# A helical minibinder against an NADPH-dependent oxidoreductase

Our target was an NADPH-dependent oxidoreductase from a Planctomycetota bacterium: MLVVISGTNRPQSNSSRVARLCQRRLEALGQEVEVLDLVDLPVELYRPESYAEKPASFAAWQGAIDRCAGVLTVVPEYNGSFPGALKYFVDMLAFPTSLVGMPCSFVGLSAGTWGALRAVEQLQGVYQYRQALVYPMRTFVPKVYEELSADDELQTEFVSKLLDEQLRGFCEFVQRNPRTKPGEDAGS

Our starting point was this 93-residue minibinder: GFFDDDDFDDLDLDDDEAREILIMVLQFFGNRMSYIDRRDFERKYDKAFDLLDDLKDDDDDDEKWEELDELIKELFDIYEDNGLFDDFVEKFR

Computed backbone of the complex, before any changes:
Amino acid sequence: MLVVISGTNRPQSNSSRVARLCQRRLEALGQEVEVLDLVDLPVELYRPESYAEKPASFAAWQGAIDRCAGVLTVVPEYNGSFPGALKYFVDMLAFPTSLVGMPCSFVGLSAGTWGALRAVEQLQGVYQYRQALVYPMRTFVPKVYEELSADDELQTEFVSKLLDEQLRGFCEFVQRNPRTKPGEDAGS
Amino acid sequence: GFFDDDDFDDLDLDDDEAREILIMVLQFFGNRMSYIDRRDFERKYDKAFDLLDDLKDDDDDDEKWEELDELIKELFDIYEDNGLFDDFVEKFR
């Protein structure tokens, strides 16, 4: 089972549209996929005391990360970087084990011309600090308002084919790099 | 395959083709970074899109088309590994 994160808490986001596109393509490859859309992140999580005492409503989010075999993160560009809600979500995941050995990959998107290249690089650094295992192929979707069709498909054939290659390669990467999930006996 | 400058003289790009080429160059750069050329790549990429936007409104400006063509050639040359960029593009045609 794979997780796809829609990396903004903004409602009706292009990130959610791209995350669902990735879900459809991964499911066509035979994967079970759970989408975590940060628009649904519990409001209680944002309180100052929530790090020390996680709200019960966050347990399903932690559980999805704990159970999954790999994570694809869909990353929009906000202020030359990734959204603050996405950093906060990662900060609130149980330390240190939540992302240790986690196979991960990224899809960037932007209204501008860069497709979130800088945001993806910065978020990759965050995941690497948490000891995630980064799959190197990424797809960048610039001018996303123009690029997504009414059916939430990529209109530039080259970009669409690149996404297919990324997702197929990511599935193989996950299979070849099984993680030790939190709560499993890694030493024995 | 290194680009020969003559190859670009024969492309006769319209604005949709130039846009698609720049998006291909973005994918290639984003997956095959060069630490030495990063600032130079970013400057040229941004300028190329600025020129393309201008040319959509005034597409007979020969000086701007020439400048855009030169920037596209320079962006291809950033990855001088023979055939690497061509192999990437061929895979996704």
């Amino acid at each position: 089972m794979l997780v796809v994160i829609s990396g903004t808490n903004r409602p009706q986001s292009n990130s959610s549209r791209v995350a669902r596109l990735c879900q459809r393509r991964l499911e066509a490859l035979g994967q079970e996929v759970e989408v975590l859309d940060l628009v649904d992140l519990p409001v209680e999580l944002y309180r100052p005391e929530s790090y020390a005492e996680k709200p019960a409503s966050f347990a399903a989010w932690q559980g999805a990360i704990d159970r999954c075999a790999g994570v694809l993160t869909v990353v929009p560009e906000y202020n030359g970087s990734f959204p603050g809600a996405l950093k906060y979500f990662v900060d609130m995941l149980a330390f240190p084990t939540s992302l240790v050995g986690m196979p991960c990959s990224f899809v960037g998107l932007s209204a501008g011309t860069w497709g979130a290249l800088r945001a993806v690089e910065q978020l990759q650094g965050v995941y690497q600090y948490r000891q995630a295992l980064v799959y190197p192929m990424r797809t960048f979707v610039p001018k996303v308002y123009e690029e997504l069709s009414a059916d939430d498909e990529l209109q530039t054939e080259f970009v669409s084919k690149l996404l297919d290659e990324q997702l197929r390669g990511f599935c193989e990467f996950v299979q070849r790099n099984p993680r030790t999930k939190p709560g499993e006996d890694a030493g024995s | 395959g290194f680009f020969d400058d003559d190859d670009f003289d024969d492309l006769d790009l319209d604005d949709d083709e130039a846009r698609e080429i720049l998006i291909m160059v973005l994918q290639f750069f984003g997956n095959r970074m060069s630490y030495i050329d990063r600032r130079d790549f970013e400057r040229k990429y941004d300028k190329a899109f600025d020129l393309l936007d201008d040319l959509k409104d005034d597409d007979d400006d020969d000086e701007k088309w020439e400048e855009l063509d030169e920037l596209i050639k320079e962006l291809f040359d950033i990855y001088e590994d023979n055939g690497l960029f061509d192999d990437f593009v061929e895979k996704f045609r």

Every structure here was computed, and every outcome came from comparing predicted interfaces, with nothing measured. Residues numbered above 100 belong to the target, and the rest to the binder.

Let me show you the site. The binder's first helix lay across the target's Trp114, Phe140 and Pro142, hydrogen bonding to the backbone of Phe140. The second helix met the loop carrying Thr113 and Trp114, and the fourth met a target helix bearing Phe158, Leu162 and Glu165. Each round edited the best design so far, which I'll call the reference.

## Around the Trp114 loop

Given methionine in place of Phe41, histidine in place of Phe92 and alanine in place of Arg93, predicted binding stayed level in round one, so the reference stood. Phe41, in the second helix, had rested on the target's Trp114, and Phe92, in the fourth, on Phe158, Leu162 and their neighbors. Neither replacement held a steady contact, and Arg93 had only grazed the target. I infer that those two rings contributed little at this stage.

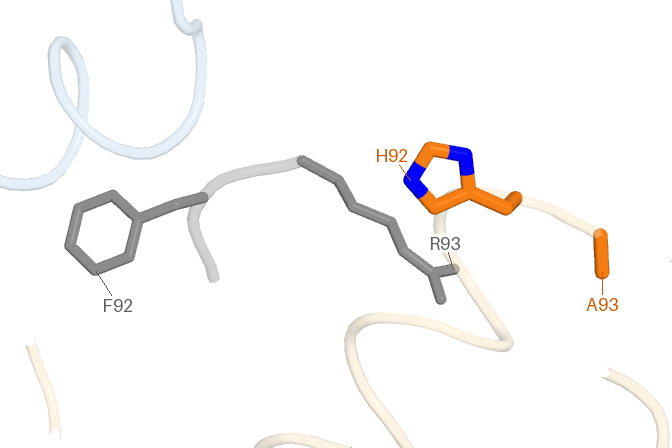
Histidine in place of Phe92 and alanine in place of Arg93, with the old binder overlaid on the new pose, old side chains gray, new ones orange and no target residue (blue in these close-ups) near enough to draw. In every panel, a dashed line is a polar contact in that particular model; the text goes by what most predictions agree on, which may be fewer bonds.

With tryptophan in place of Phe49, glutamine in place of Glu70 and aspartate in place of Glu80, the binder was predicted to outperform the reference, and replaced it. Trp49, in the second helix, lay against the target's Thr113 and Lys143, as phenylalanine had. Its broader ring may have covered them better, though the two third-helix edits, away from the target, could also have helped.

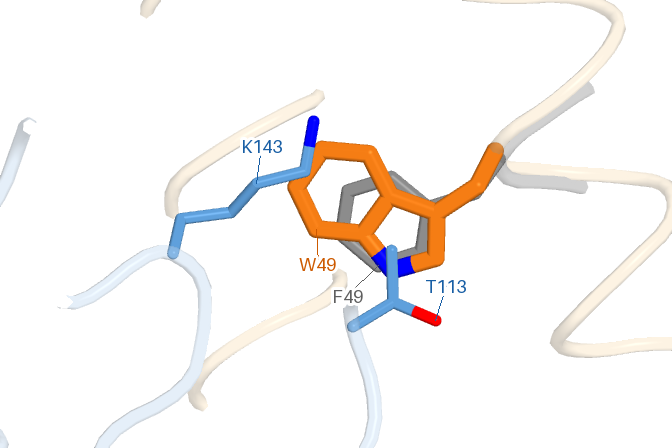
Tryptophan in place of Phe49, beside the target's Thr113 and Lys143.

Predicted binding after methionine in place of both Gln27 and Tyr45: greatly reduced, so we kept the reference. The variant had no reliable pose. Gln27, in the first helix, had hydrogen bonded to the target backbone at Phe140, and Tyr45, in the second, at Thr113. Methionine has no comparable polar group, so either loss may have mattered.

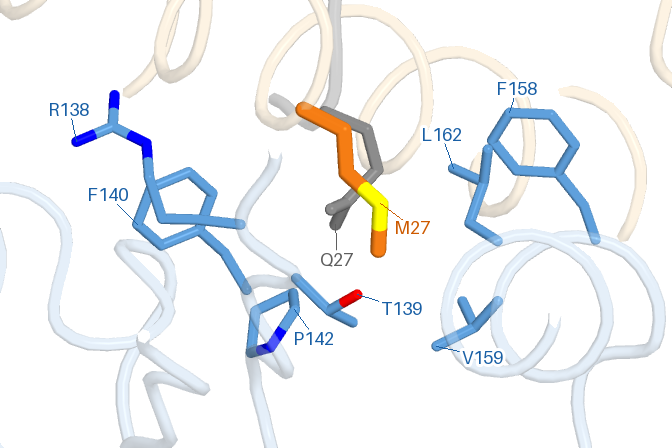
Methionine in place of Gln27, near the target's Phe140, Phe158 and Leu162.

## The charged edges

In round four, given aspartate in place of Arg19 and tyrosine in place of Arg38, predicted binding dropped, and both edits were discarded. In the first helix, Asp19 traded a salt bridge with the target's Glu146 for one with Lys143. In the second, Tyr38 gave up a salt bridge with Glu121 to lean on Leu117 and Arg118, while the binder's Phe29 lost touch with Leu117. Perhaps the new ring competed for that surface.

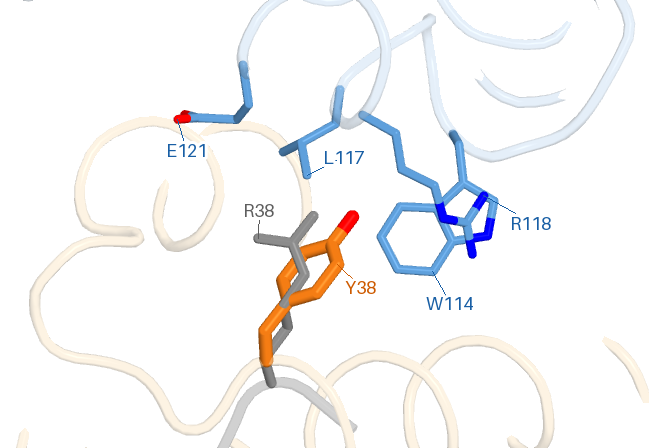
Tyrosine in place of Arg38, with the target's Leu117, Arg118 and Glu121.

With glutamine in place of Arg38, alanine in place of Leu71 and isoleucine in place of Leu75, the binder beat the reference in the prediction and took over. Gln38 made no steady target contact, nor did the two third-helix residues. The Glu121 salt bridge went again, and so did arginine's repulsive closeness to the target's Arg118. A neutral residue without tyrosine's bulk may have suited this spot, and the binder's Met33 now reached Leu117.

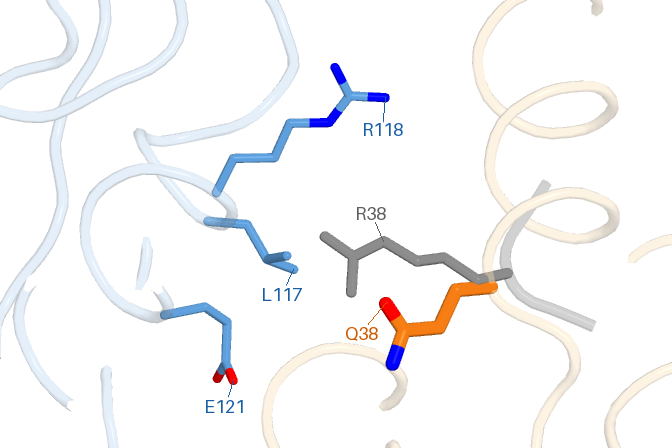
Glutamine in place of Arg38, near the target's Leu117, Arg118 and Glu121.

Modelled binding after alanine in place of both Ile75 and Lys91: sharply reduced, leaving the reference unchanged. No convincing pose emerged. Lys91, in the fourth helix, had paired with the target's Glu165, which alanine cannot do. Ile75 had no steady target contact, but shrinking it might have loosened the binder's own fold.

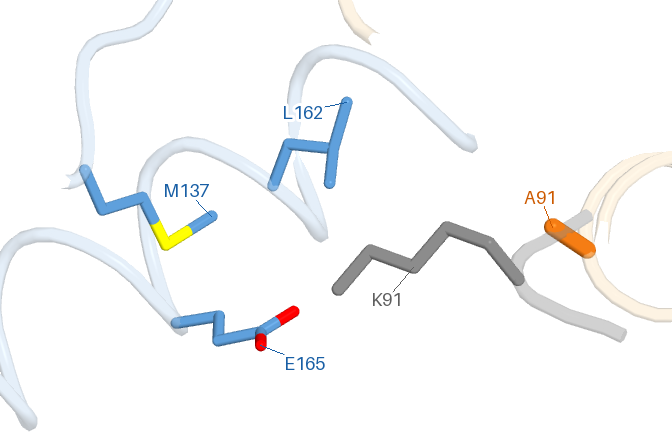
Alanine in place of Lys91, overlaid on the earlier pose near the target's Met137, Leu162 and Glu165.

## The first helix and the Phe140 strand

Round seven brought glutamine in place of Gly30, glutamate in place of Trp49 and asparagine in place of Lys91. Predicted binding fell steeply, and we set the variant aside. Without a trustworthy pose, I can only reason from the old contacts. Gly30's backbone had hydrogen bonded to the target's Arg138, an approach that may leave little room for a side chain. The ring against Thr113 and Lys143 also went, along with the charge facing Glu165.

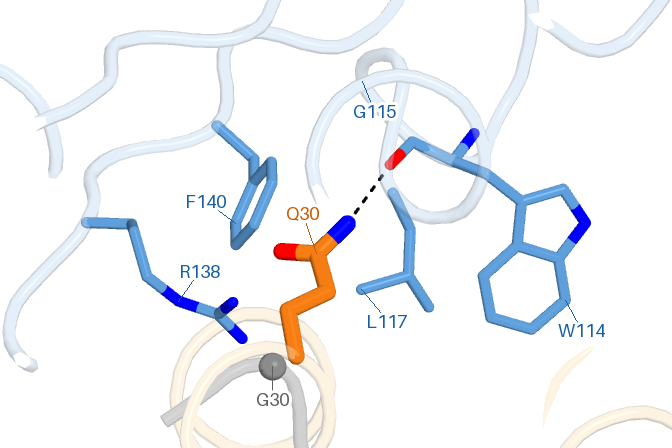
Glutamine in place of Gly30, among the target's Trp114, Leu117, Arg138 and Phe140.

With leucine in place of Ile23, isoleucine in place of Leu26 and phenylalanine in place of Tyr45, the binder was predicted to fall far short of the reference, and was dropped. Again the pose was uncertain. Ile23 had fitted against the target's Pro142 and Phe158, and Leu26 against Trp114, Phe140 and Pro142. Notice how conservative these edits were: two shifted a branch point, and one removed the hydroxyl that could bond to Thr113's backbone. Exact shape, that hydrogen bond or both seemed to matter.

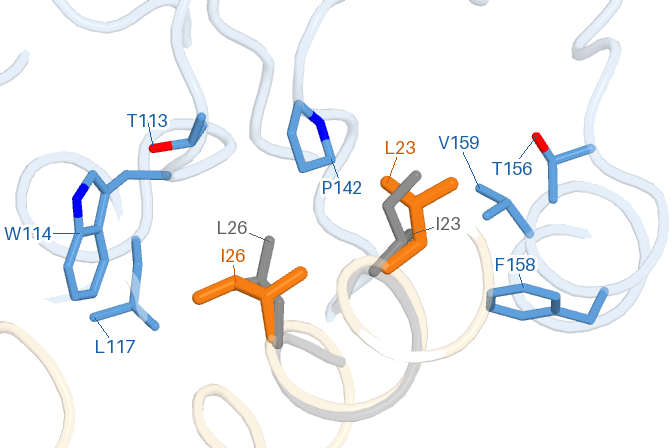
Isoleucine in place of Leu26 and leucine in place of Ile23, near the target's Trp114, Pro142 and Phe158.

Computed binding after tyrosine in place of Met24 and tryptophan in place of Gln27: reduced, so the reference stayed. Tyr24 kept methionine's contact with the target's Phe158. Trp27 still touched Leu162, but left Phe140 for Met137 and a hydrogen bond to Arg138's backbone. The new bond may have been a poor substitute for the old one.

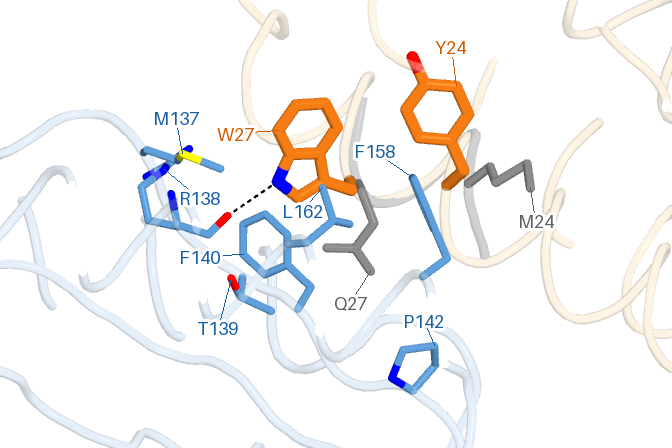
Tryptophan in place of Gln27 and tyrosine in place of Met24, with the target's Met137, Arg138, Phe140 and Phe158.

In round ten, given asparagine in place of Gln27 and aspartate in place of Tyr35, predicted binding rose, and we had a new reference. Asn27 preserved the bond to the target's Phe140 backbone and the packing against Phe140 and Leu162. A shorter amide might make that bond with less flexibility to lose. But position 35, also in the first helix, changed too, without steadily touching the target, so I can't divide the credit.

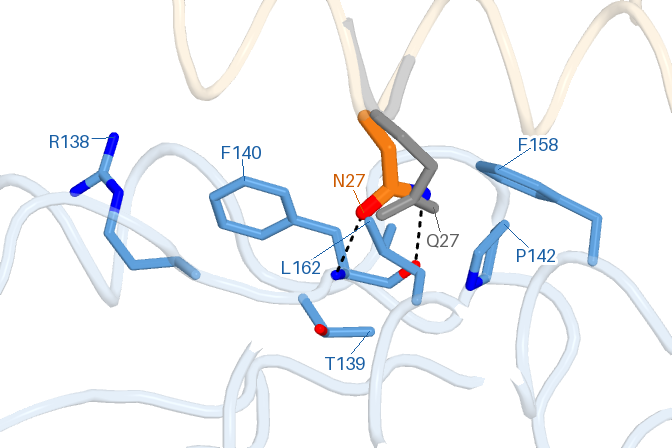
Asparagine in place of Gln27, beside the target's Phe140 and Leu162.

With tyrosine in place of Leu26 and methionine in place of Phe92, the binder badly underperformed the reference in the model and was not kept. Met92 touched the target's Phe158, as its predecessor had. Tyr26 gained Leu117 and a hydrogen bond to Trp114's backbone, but lost Pro142. The binder's Ile23 also left Pro142, and Phe29 and Phe41 left Trp114. Since round one tolerated an edit at 92, I suspect the larger ring at 26 disturbed the fit.

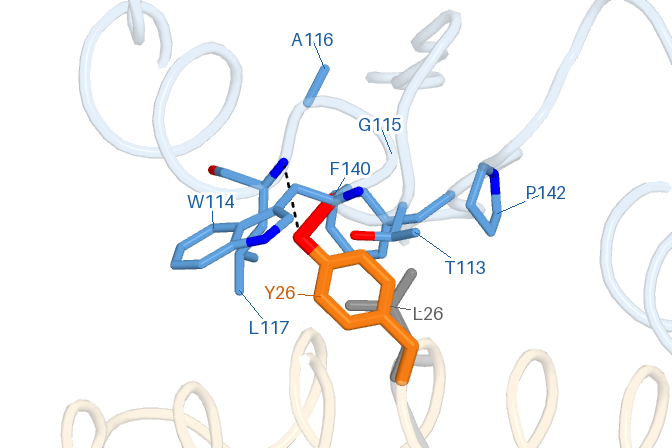
Tyrosine in place of Leu26, among the target's Trp114, Leu117, Phe140 and Pro142.

Predicted binding after phenylalanine in place of Met24 and valine in place of Asn27: much reduced, and the reference held. Phe24 shifted from the target's Phe158 to Leu162. Val27 kept Leu162 but lost Phe140, hydrogen bond included, and the Lys91 salt bridge disappeared too. This again suggested that position 27 needed an amide.

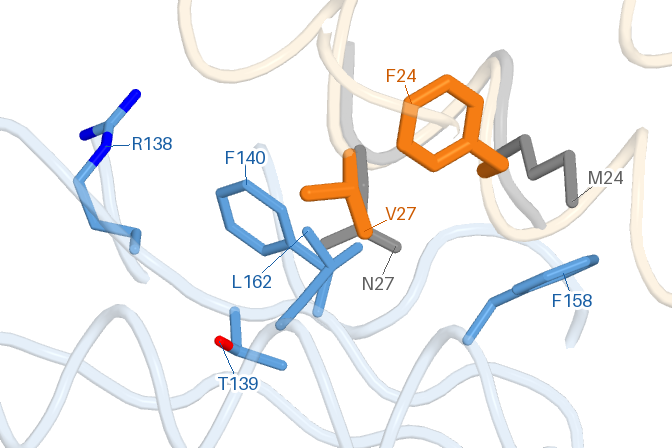
Valine in place of Asn27 and phenylalanine in place of Met24, near the target's Phe140, Phe158 and Leu162.

## The rim of the site

Given methionine in place of Glu42 and proline in place of Lys91, predicted binding declined in round thirteen, and neither edit went forward. Met42, in the second helix, still lay on the target's Trp114 but could not pair with Arg118. Pro91 abandoned Glu165 and may have strained its helix. New first-helix contacts with Thr156 and Phe158 apparently did not make up for the lost salt bridges.

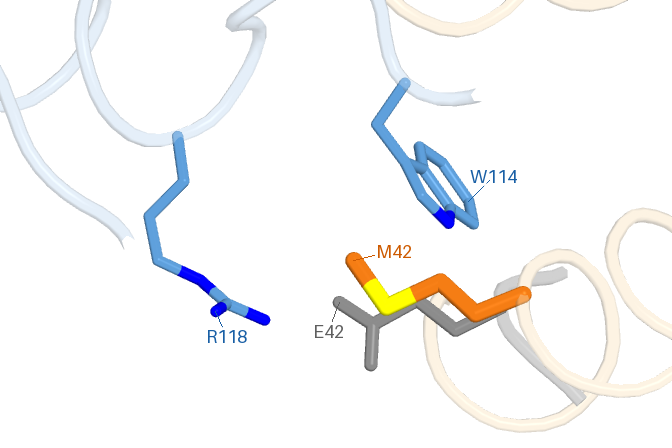
Methionine in place of Glu42, beside the target's Trp114 and Arg118.

With glutamate in place of Arg19 and aspartate in place of Glu20, the binder was predicted to surpass the reference, and succeeded it. Glu19 gave up salt bridges to the target's Glu146 and Glu147 and only brushed Lys143. Asp20 touched Phe158 instead of Thr156, and the binder's Phe92 regained Leu162. These contacts don't readily explain the gain, and an acid at 19 had also been part of round four's decline.

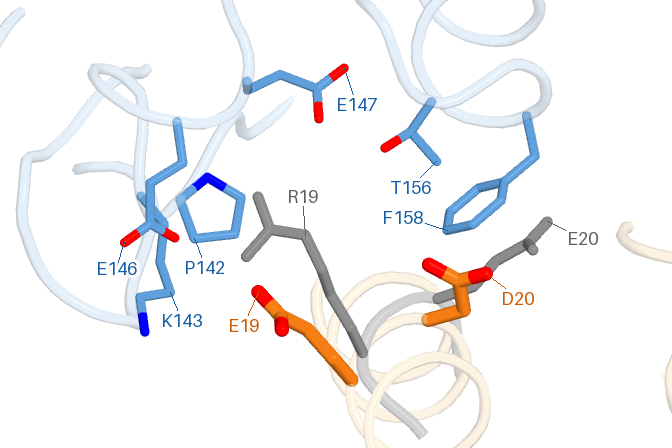
Glutamate in place of Arg19 and aspartate in place of Glu20, with the target's Lys143, Glu146, Glu147, Thr156 and Phe158.

Modelled binding after lysine in place of Ile23, histidine in place of Met24 and alanine in place of Glu42: heavily reduced, so the reference remained. Lys23 kept the target's Pro142 and gained polar links to Glu147 and Thr156, but left Phe158, as did the binder's Asp20 and Phe92. His24 stayed on Phe158, while Ala42 kept Trp114 and lost Arg118. The new polar contacts probably could not repay the lost packing and salt bridge.

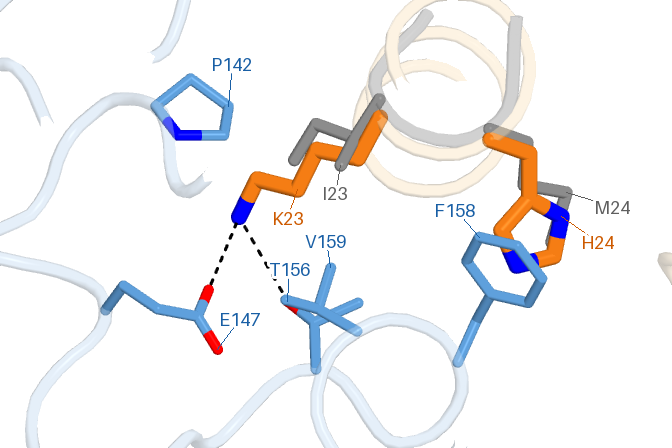
Lysine in place of Ile23 and histidine in place of Met24, near the target's Pro142, Glu147, Thr156 and Phe158.

## The interface as a whole

The best design came from round fourteen. It carried the edits of rounds two, five, ten and fourteen, and was predicted to bind far better than the start, with a confidently modelled interface.

Here is its sequence: GFFDDDDFDDLDLDDDEAEDILIMVLNFFGNRMSDIDQRDFERKYDKAWDLLDDLKDDDDDDEKWEELDQAIKEIFDIYDDNGLFDDFVEKFR

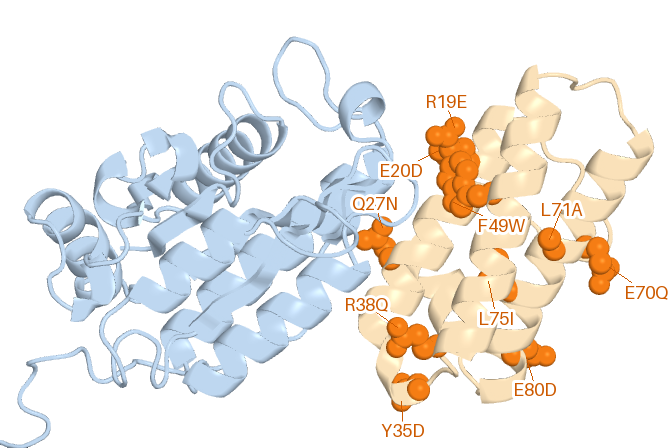
The final complex, with the target pale blue, the binder pale orange and side chains that differ from the start as orange spheres.

So what did this target want? Every round combined edits, so these preferences are inferences. In the first helix, the predictions favored Ile23, Met24 and Leu26 against the target's hydrophobic Trp114, Phe140, Pro142 and Phe158. They favored an amide at 27, bonding to Phe140's backbone, and glycine at 30, close against Arg138.

In the second helix, they favored Tyr45 bonding to Thr113's backbone, a large aromatic at 49 and neutral glutamine at 38. They also favored retaining Glu42 opposite the target's Arg118 and, in the fourth helix, Lys91 opposite Glu165, while the salt bridges from 19 and 38 appeared dispensable.

The predictions argued against rings at 24 and 26, a charge at 23, hydrophobic replacements at 27, and giving up an established backbone hydrogen bond for new contacts elsewhere.